# Tuning a nanobody against a DUF1844 protein

The target was a DUF1844 domain-containing protein from Chloroflexota, and the sequence used may represent just one domain of it.

Target sequence: MSEETSNGIISEDQAVELLALFVSSAQLLMHEPAHYGPLRLLTATERLSAMMLEKATEETRPFLELAIERIPQMHVQMSDVPAYKAGLEELNAAIGDCLVRRAGLEEGASQ

The binder was a nanobody, a single antibody domain with three binding loops, CDR1 to CDR3.

Starting sequence: EVQLVESGGGLVQPGGSLRLSCAASGRTDSIFMMGWFRQAPGQEREFVALILWSSGGADYSDSAKGRFTISRDNAKNTVYLQMNSLKPEDTGVYFCAADVLSPAFKDYWGQGTQVTVSS

The two are predicted to dock like this:
């Protein structure tokens, strides 16, 4: 939108859209097989990553780009359990690296 | 809102085949995925197969793998379930489901079509 929330990485409209996605996913999962859980969570992860990308810092951008690229690929092969698990491990490692980079900047510590 | 109409059910002998169809109408531009569930008498509805609408990625329950194939025709807003090597255990009402994302997820269900596998 044209009216910028100058310090926000996503708009309130985008944040509310994501909240709606999480709440509706939780409701639907009460009636779905358990393996739908990763599908819906990764869909939310991809959506949030896309929302964040324009204003993301260099510490965060590598994870966002990975999520946007890899999550659709993982969903094409979701019946291949070993490949799907490997994708989850890759994403989990990448977000962990992202969190370490961000924590180092916040503390000012060079370790 | 999305409306779903199933067809293709019927009576078939063990080892036979059936092809189910489900046509979607209404606000179909936000379909995220479509799929099939089934319900035997006295049982809970169980997952059979799904297909992601944009990519065509598909997934199957353990009982369906190797015997059933889900496919889609985006131009007709229709999903298909090809069921081969049918067993009496496959008997039940087969429901089409569509999951729409705009911006929240919302499920729509068809009325179901009966599949009976009996000699």
């Amino acid at each position: 939108m044209s009216e910028e929330t100058s310090n926000g990485i996503i708009s309130e409209d985008q944040a509310v859209e994501l909240l709606a996605l999480f709440v509706s996913s939780a409701q639907l999962l009460m009636h779905e097989p358990a393996h739908y859980g990763p599908l819906r969570l990764l869909t939310a992860t991809e959506r949030l990553s896309a929302m964040m990308l324009e204003k993301a810092t260099e510490e965060t951008r590598p994870f966002l780009e990975l999520a946007i690229e890899r999550i659709p690929q993982m969903h094409v092969q979701m019946s291949d359990v070993p490949a799907y698990k490997a994708g989850l491990e890759e994403l989990n490692a990448a977000i962990g690296d992202c969190l370490v980079r961000r924590a180092g900047l916040e503390e000012g510590a060079s370790q | 809102e999305v409306q779903l109409v199933e067809s293709g059910g019927g009576l078939v002998q063990p080892g036979g085949s059936l092809r189910l169809s489900c046509a979607a109408s209404g606000r179909t531009d936000s379909i995220f995925m479509m799929g099939w569930f089934r319900q035997a008498p006295g049982q809970e509805r169980e997952f059979v197969a799904l297909i992601l609408w944009s990519s065509g990625g598909a997934d199957y329950s353990d009982s369906a793998k190797g015997r059933f194939t889900i496919s889609r025709d985006n131009a007709k807003n229709t999903v298909y379930l090809q069921m081969n090597s049918l067993k009496p255990e496959d008997t039940g009402v087969y429901f089409c489901a569509a999951d729409v994302l705009s911006p929240a997820f919302k499920d729509y269900w068809g009325q179901g079509t009966q599949v009976t596998v009996s000699s």

Residues are numbered sequentially along each chain, not by an antibody scheme. All structures and binding effects were computed rather than measured, and they may be mistaken.

The site on the target was largely helical, with one stretch running from E17 to R47 and another from H75 to S79. At the start, the binder's CDR3 lay along the first stretch, with F105 among target L21, S25, L28, R40 and T43. Binder M33 in CDR1 and F47 in the framework rested on target Y36, while CDR2 reached target H35, Y36, H75 and M78. A script chose the mutations, and each design was built on and compared with the best so far, called the working design.

## Design 1

Taken together, G to I at position 57, A to Y at position 58 and D to Q at position 99 were predicted to disfavor binding. The CDR2 pair had only grazed the target, whereas D99 in CDR3 had formed a salt bridge with target R40. Neutral glutamine cannot supply that charge pairing, but the variant could not be placed reliably, and no one mutation could be blamed.

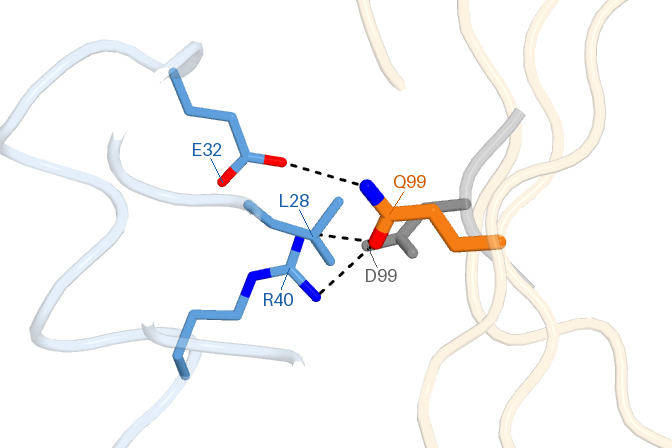
D to Q at position 99 near target L28, E32 and R40, with the old side chain gray, the new one orange and target residues blue. Each close-up shows one of several predicted models, with close polar atoms joined by dashes; only those that persist from model to model count as bonds in the text.

## Design 2

A to T at position 58 yielded a binder predicted to match the working design. In CDR2, alanine had brushed target M78 and S79, and threonine added only glancing contact with H75 and V76, apparently too little to matter. Alanine stayed.

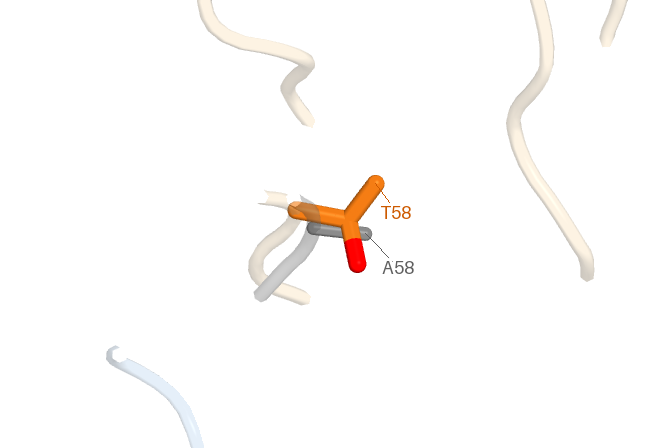
A to T at position 58, with no target residue close enough to draw.

## Design 3

After L to V at position 52 and F to R at position 105, predicted affinity stood below that of the working design. Binder L52 had leaned on target H75, and F105 had filled a partly greasy patch while its backbone hydrogen-bonded to target S24. No dependable structure emerged, though valine shortens the reach and arginine would plausibly be repelled by target R40.

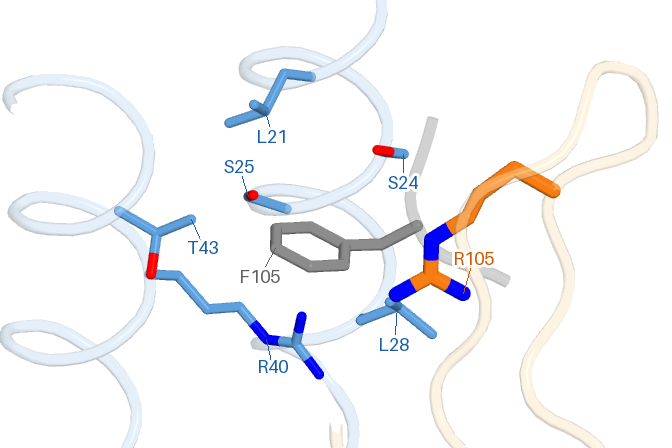
F to R at position 105, laid onto the earlier pose, among target L21, S24, S25, L28, R40 and T43.

## Design 4

Under F to Y at position 32, L to F at position 101 and F to N at position 105, the interface was expected to weaken. Binder F32 had touched target T43, and binder L101 had touched target L21. The new arrangement was uncertain. Small, polar asparagine probably could not cover the surface that F105 had, although the other mutations may have contributed.

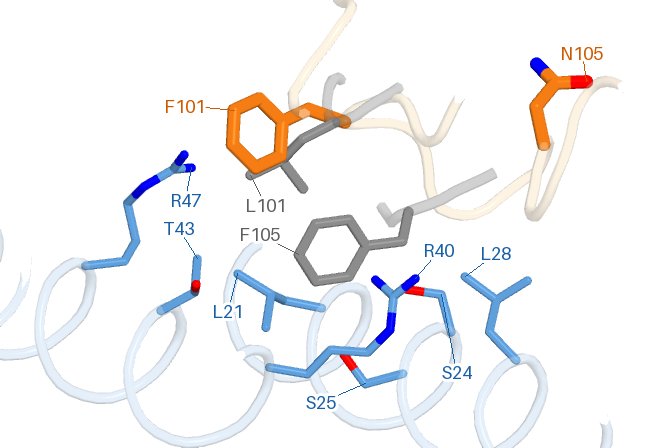
F to N at position 105 and L to F at position 101, laid onto the earlier pose, near target L21, R40 and T43.

## Design 5

In combination, D to R at position 99 and F to K at position 105 appeared in the prediction to disfavor binding strongly. Both original CDR3 residues had contacted target R40, through charge and packing respectively. Surrounding that arginine with positive side chains was a likely source of trouble, but there was no trustworthy pose to confirm it.

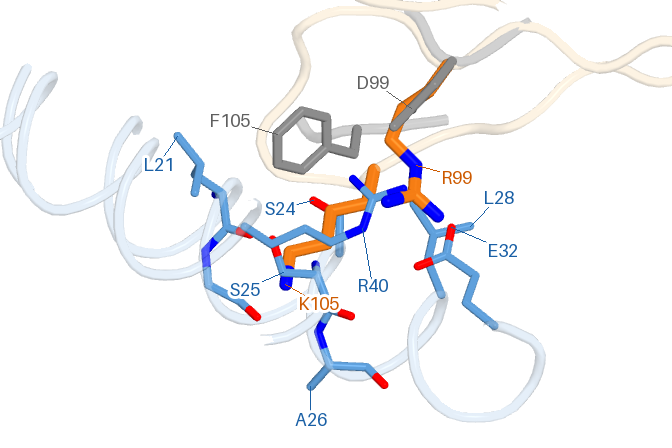
F to K at position 105 and D to R at position 99, laid onto the earlier pose, near target L21, E32 and R40.

## Design 6

L to D at position 50, D to Q at position 59 and D to K at position 107 yielded a binder predicted to be far tighter. In CDR2, L50 had simply rested on target Y36, whereas D50 hydrogen-bonded to both H35 and Y36. Binder Q59 traded the old hydrogen bond to target H35 for packing and stayed against M78.

In CDR3, D107 had sat against target L28, while K107 formed a salt bridge with target E32, despite the nearby positive R40. Better polar pairing seemed to outweigh the contacts lost from binder F32 to target T43 and from binder F105 to target L28. All three mutations entered the working design.

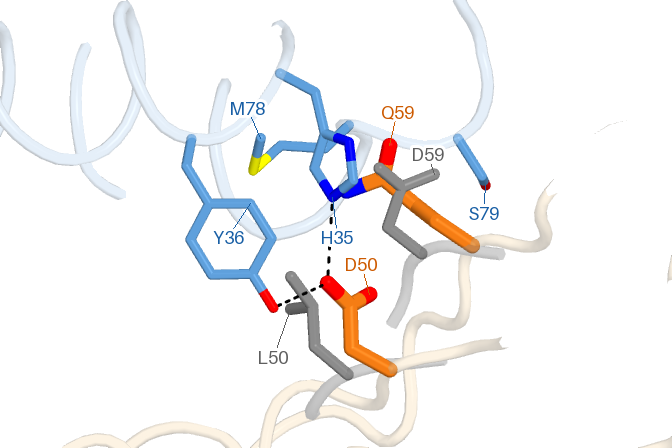
D to Q at position 59 and L to D at position 50, near target H35, Y36, M78 and S79.

## Design 7

After G to F at position 57, computed affinity stood level with that of the working design. Glycine had scarcely reached target V76, and the new ring lay against V76 and Q77. Extra packing alone apparently offered little here, so glycine remained.

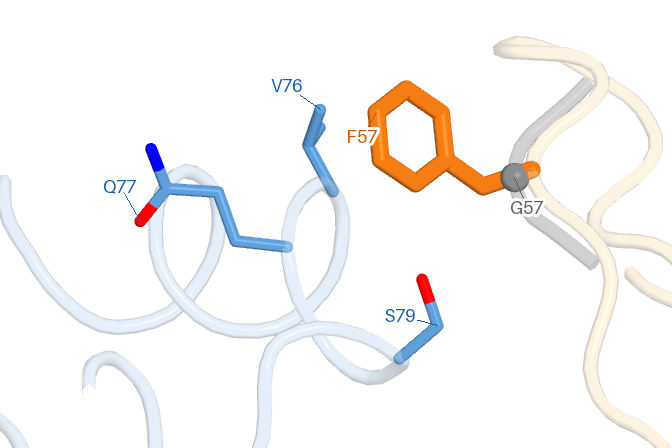
G to F at position 57, beside target V76, Q77 and S79.

## Design 8

Under L to W at position 52 and K to F at position 107, the modelled interface became much weaker. Phenylalanine could not keep lysine's salt bridge to target E32, and tryptophan may have been too bulky where leucine had met target H75. Both explanations were tentative, since the variant had no convincing placement.

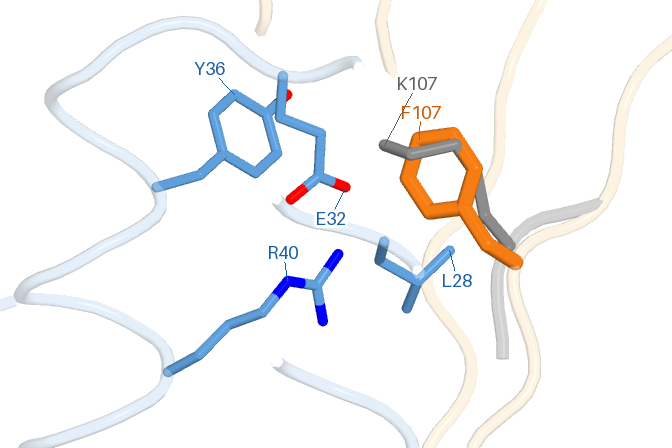
K to F at position 107, laid onto the earlier pose, near target L28, E32, Y36 and R40.

## Design 9

As a group, D to L at position 50, Q to D at position 59 and K to F at position 107 were predicted to disfavor binding heavily. The first two restored starting residues. The new contacts could not be established, but the side chains that had hydrogen-bonded to target H35 and Y36 and paired with E32 were gone, which probably explained the drop.

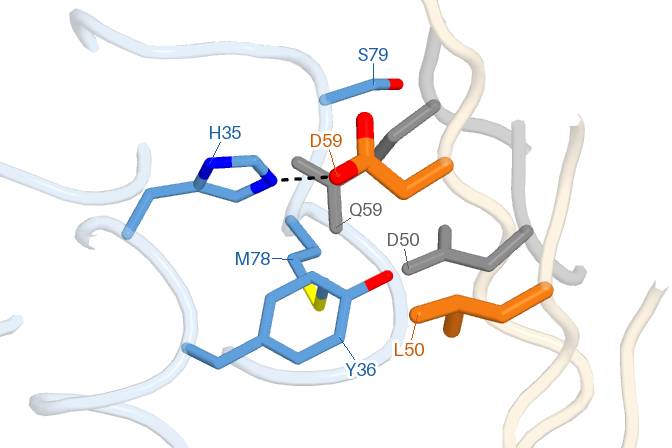
Q to D at position 59 and D to L at position 50, near target H35, Y36, M78 and S79.

## Design 10

D to Y at position 99 yielded a binder predicted to be looser. Tyrosine lay against target Y36 and removed a like-charge encounter with E32, but sacrificed the salt bridge to R40. Binder A104 and F105 also lost touch with target A20 and L21, respectively. New contacts elsewhere, with target H31, H75 and M78, did not compensate, suggesting that aspartate helped seat CDR3.

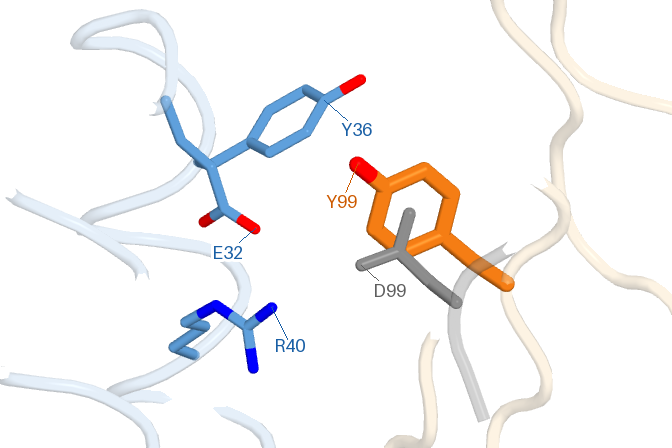
D to Y at position 99, near target E32, Y36 and R40.

## Design 11

After Q to D at position 59, L to G at position 101 and F to N at position 105, expected affinity fell below that of the working design. Binder D59 kept target H35 but lost M78, and binder G101 made no lasting contact. Asparagine merely skimmed target L21, T43 and R47, without the ring's broad packing or the backbone bond to S24. That loss was a plausible cause, though it was not isolated.

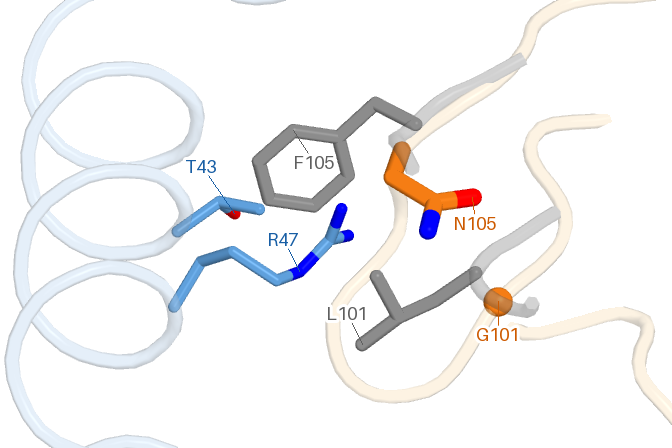
F to N at position 105 and L to G at position 101, with the old binder laid onto the new pose, near target T43 and R47.

## Design 12

Under S to Y at position 55, G to K at position 57 and Q to D at position 59, the predicted interface became neither stronger nor weaker. Tyrosine rested on target V76 as serine had, lysine met target V76 and hydrogen-bonded to S79, and aspartate lost target M78. These CDR2 changes may have cancelled out or each mattered little, and none was kept.

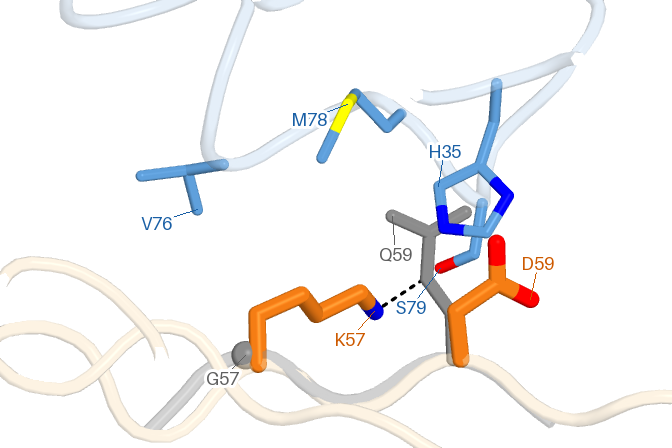
Q to D at position 59 and G to K at position 57, near target H35, V76, M78 and S79.

## Design 13

Taken together, L to K at position 101 and P to L at position 103 were predicted to favor binding. Both old CDR3 residues had made only faint contact in the working design. Lysine now lay against target L21 and T43, presumably using its long hydrocarbon stem, and leucine reached target E17. Closer packing was the likely benefit, though the credit could not be divided. Both mutations were carried forward.

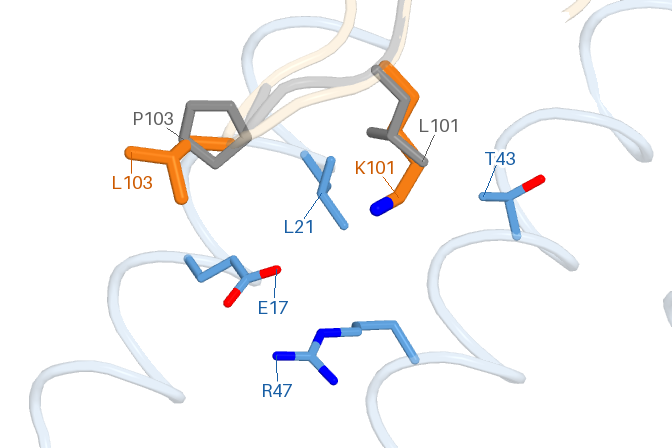
L to K at position 101 and P to L at position 103, near target E17, L21, T43 and R47.

## Design 14

L to F at position 103 gave a binder modelled as looser than the new working design. The ring kept leucine's contact with target E17 and added V16 and A20, so the contacts did not explain the decline. Touching more of the target was no guarantee of a better fit.

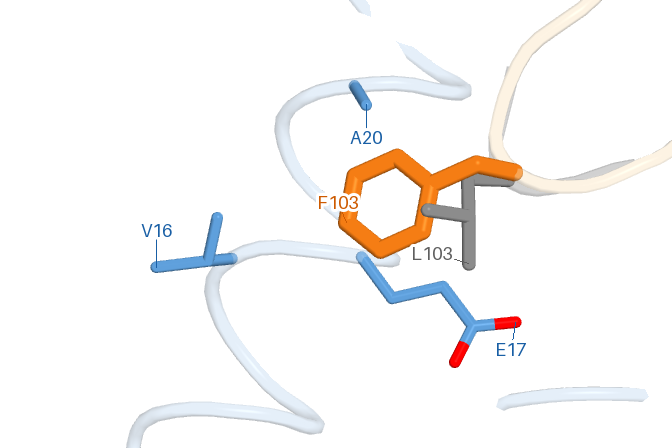
L to F at position 103, beside target V16, E17 and A20.

## Design 15

After D to L at position 50, predicted affinity stood far below that of the working design. Leucine nestled against target Y36 and L39 but could not hydrogen-bond to H35 or Y36, and binder Q59 lost contact with target S79. Because leucine and aspartate have similar branched shapes, this lone reversal pointed to polar chemistry as the value of D50.

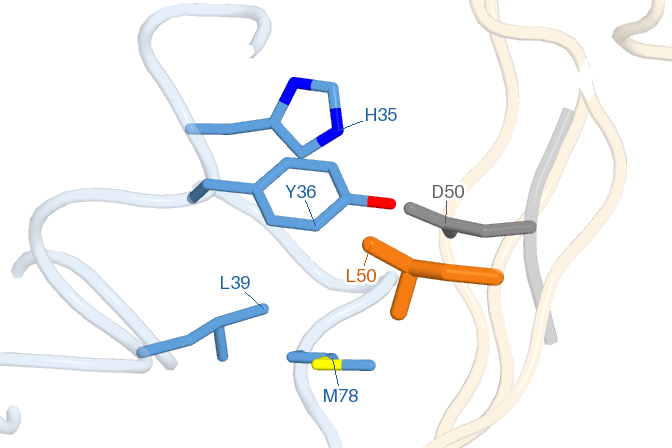
D to L at position 50, near target H35, Y36, L39 and M78.

## Design 16

Under K to L at position 107, the interface was expected to become far weaker. Leucine touched target E32 and Y36, but the salt bridge to E32 vanished. Binder M33 and K101 also slipped off target L39 and T43, respectively. Lysine's attraction to target E32 thus seemed worth much more than any repulsion from R40.

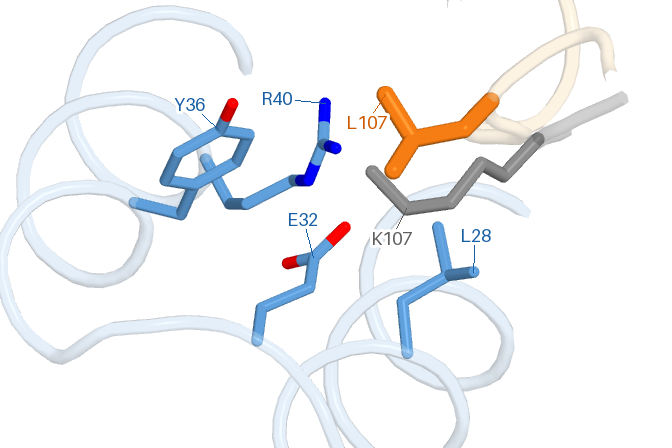
K to L at position 107, near target L28, E32, Y36 and R40.

## Design 17

Jointly, D to T at position 50, S to D at position 55 and L to Y at position 103 were computed to disfavor binding sharply. Threonine retained the hydrogen bond to target H35 but not the one to Y36. Binder positions 55 and 103 still met target V76 and E17. Designs 14 and 15 cast suspicion on both the aromatic ring and the loss of D50, while the role of D55 remained unknown.

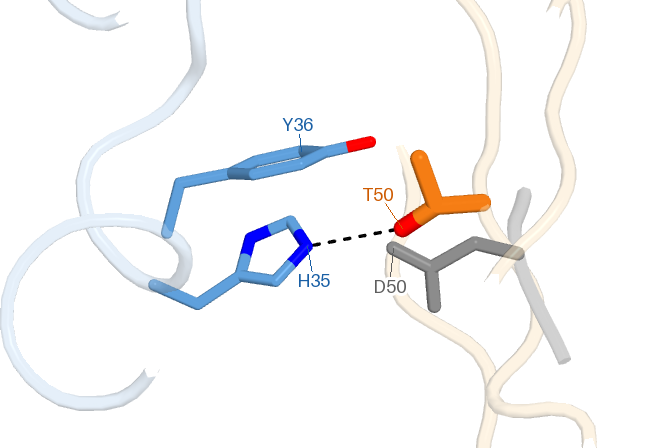
D to T at position 50, beside target H35 and Y36.

## Design 18

Q to M at position 59 yielded a binder predicted to be equivalent to the working design. Methionine preserved packing against target H35 and S79 while giving up M78. Neither that contact nor glutamine's amide seemed essential, and glutamine stayed.

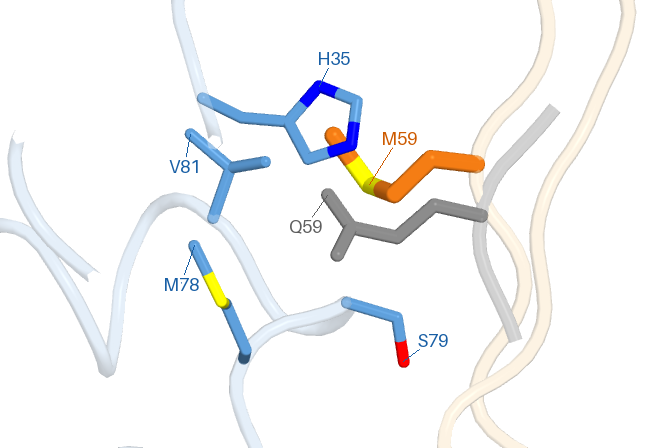
Q to M at position 59, near target H35, M78, S79 and V81.

## Design 19

After G to D at position 57, predicted affinity stood above that of the working design. Glycine had made no persistent contact. Aspartate settled against target Q77 and S79, hydrogen-bonding to the backbone of M78 and S79 and to the S79 side chain. Binder S55 also gained a hydrogen bond to the backbone of target V76.

A short carboxylate is well suited to a loop's exposed backbone NH groups, which may explain why it helped where phenylalanine, and lysine in a combined design, had not. The mutation was kept.

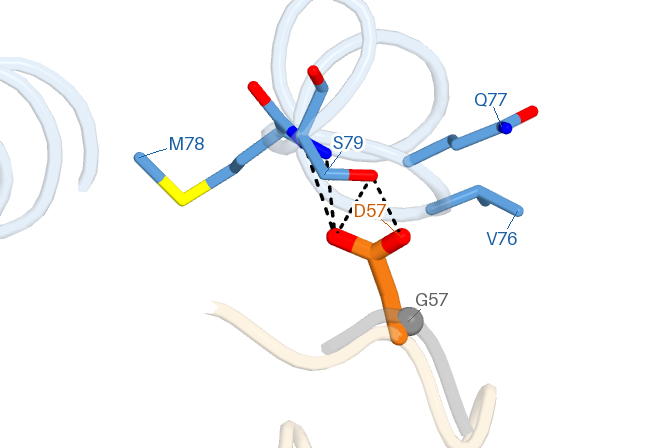
G to D at position 57, beside target V76, Q77, M78 and S79.

## What the target wants from a binder

Design 19 was the best overall, with a confidently modelled interface and far better predicted binding than the start. Its new residues were D50, D57, Q59, K101, L103 and K107.

Final sequence: EVQLVESGGGLVQPGGSLRLSCAASGRTDSIFMMGWFRQAPGQEREFVADILWSSGDAQYSDSAKGRFTISRDNAKNTVYLQMNSLKPEDTGVYFCAADVKSLAFKKYWGQGTQVTVSS

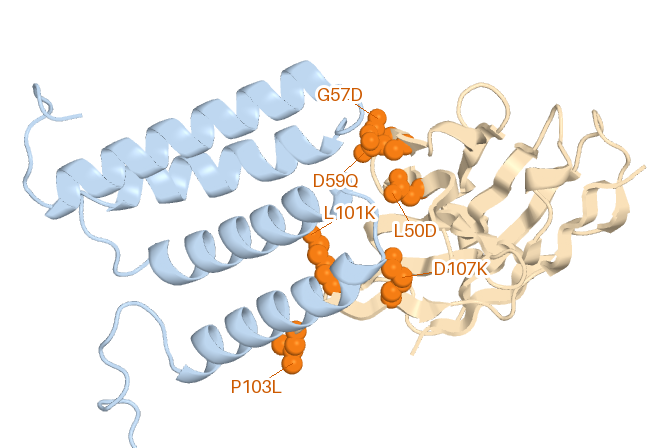
The final complex, with the target pale blue, the binder pale orange and side chains that differ from the start as orange spheres.

The predictions favored well-placed polar partners. In CDR2, these were aspartate at position 50 for target H35 and Y36, and aspartate at position 57 for the target loop around M78 and S79. In CDR3, they were aspartate at position 99 facing target R40 and lysine at position 107 facing target E32.

For packing, the predictions favored binder K101 and L103 as a pair, along with phenylalanine at position 105, although that ring was only ever replaced alongside other mutations. Binder M33 and F47 also lay against target Y36 but were never varied, while positions 58 and 59 tolerated modest changes. The mutations to avoid were hydrophobic replacements at position 50 or 107, loss of the acid at 99, an aromatic ring at 103 and, probably, a small polar or positive residue at 105.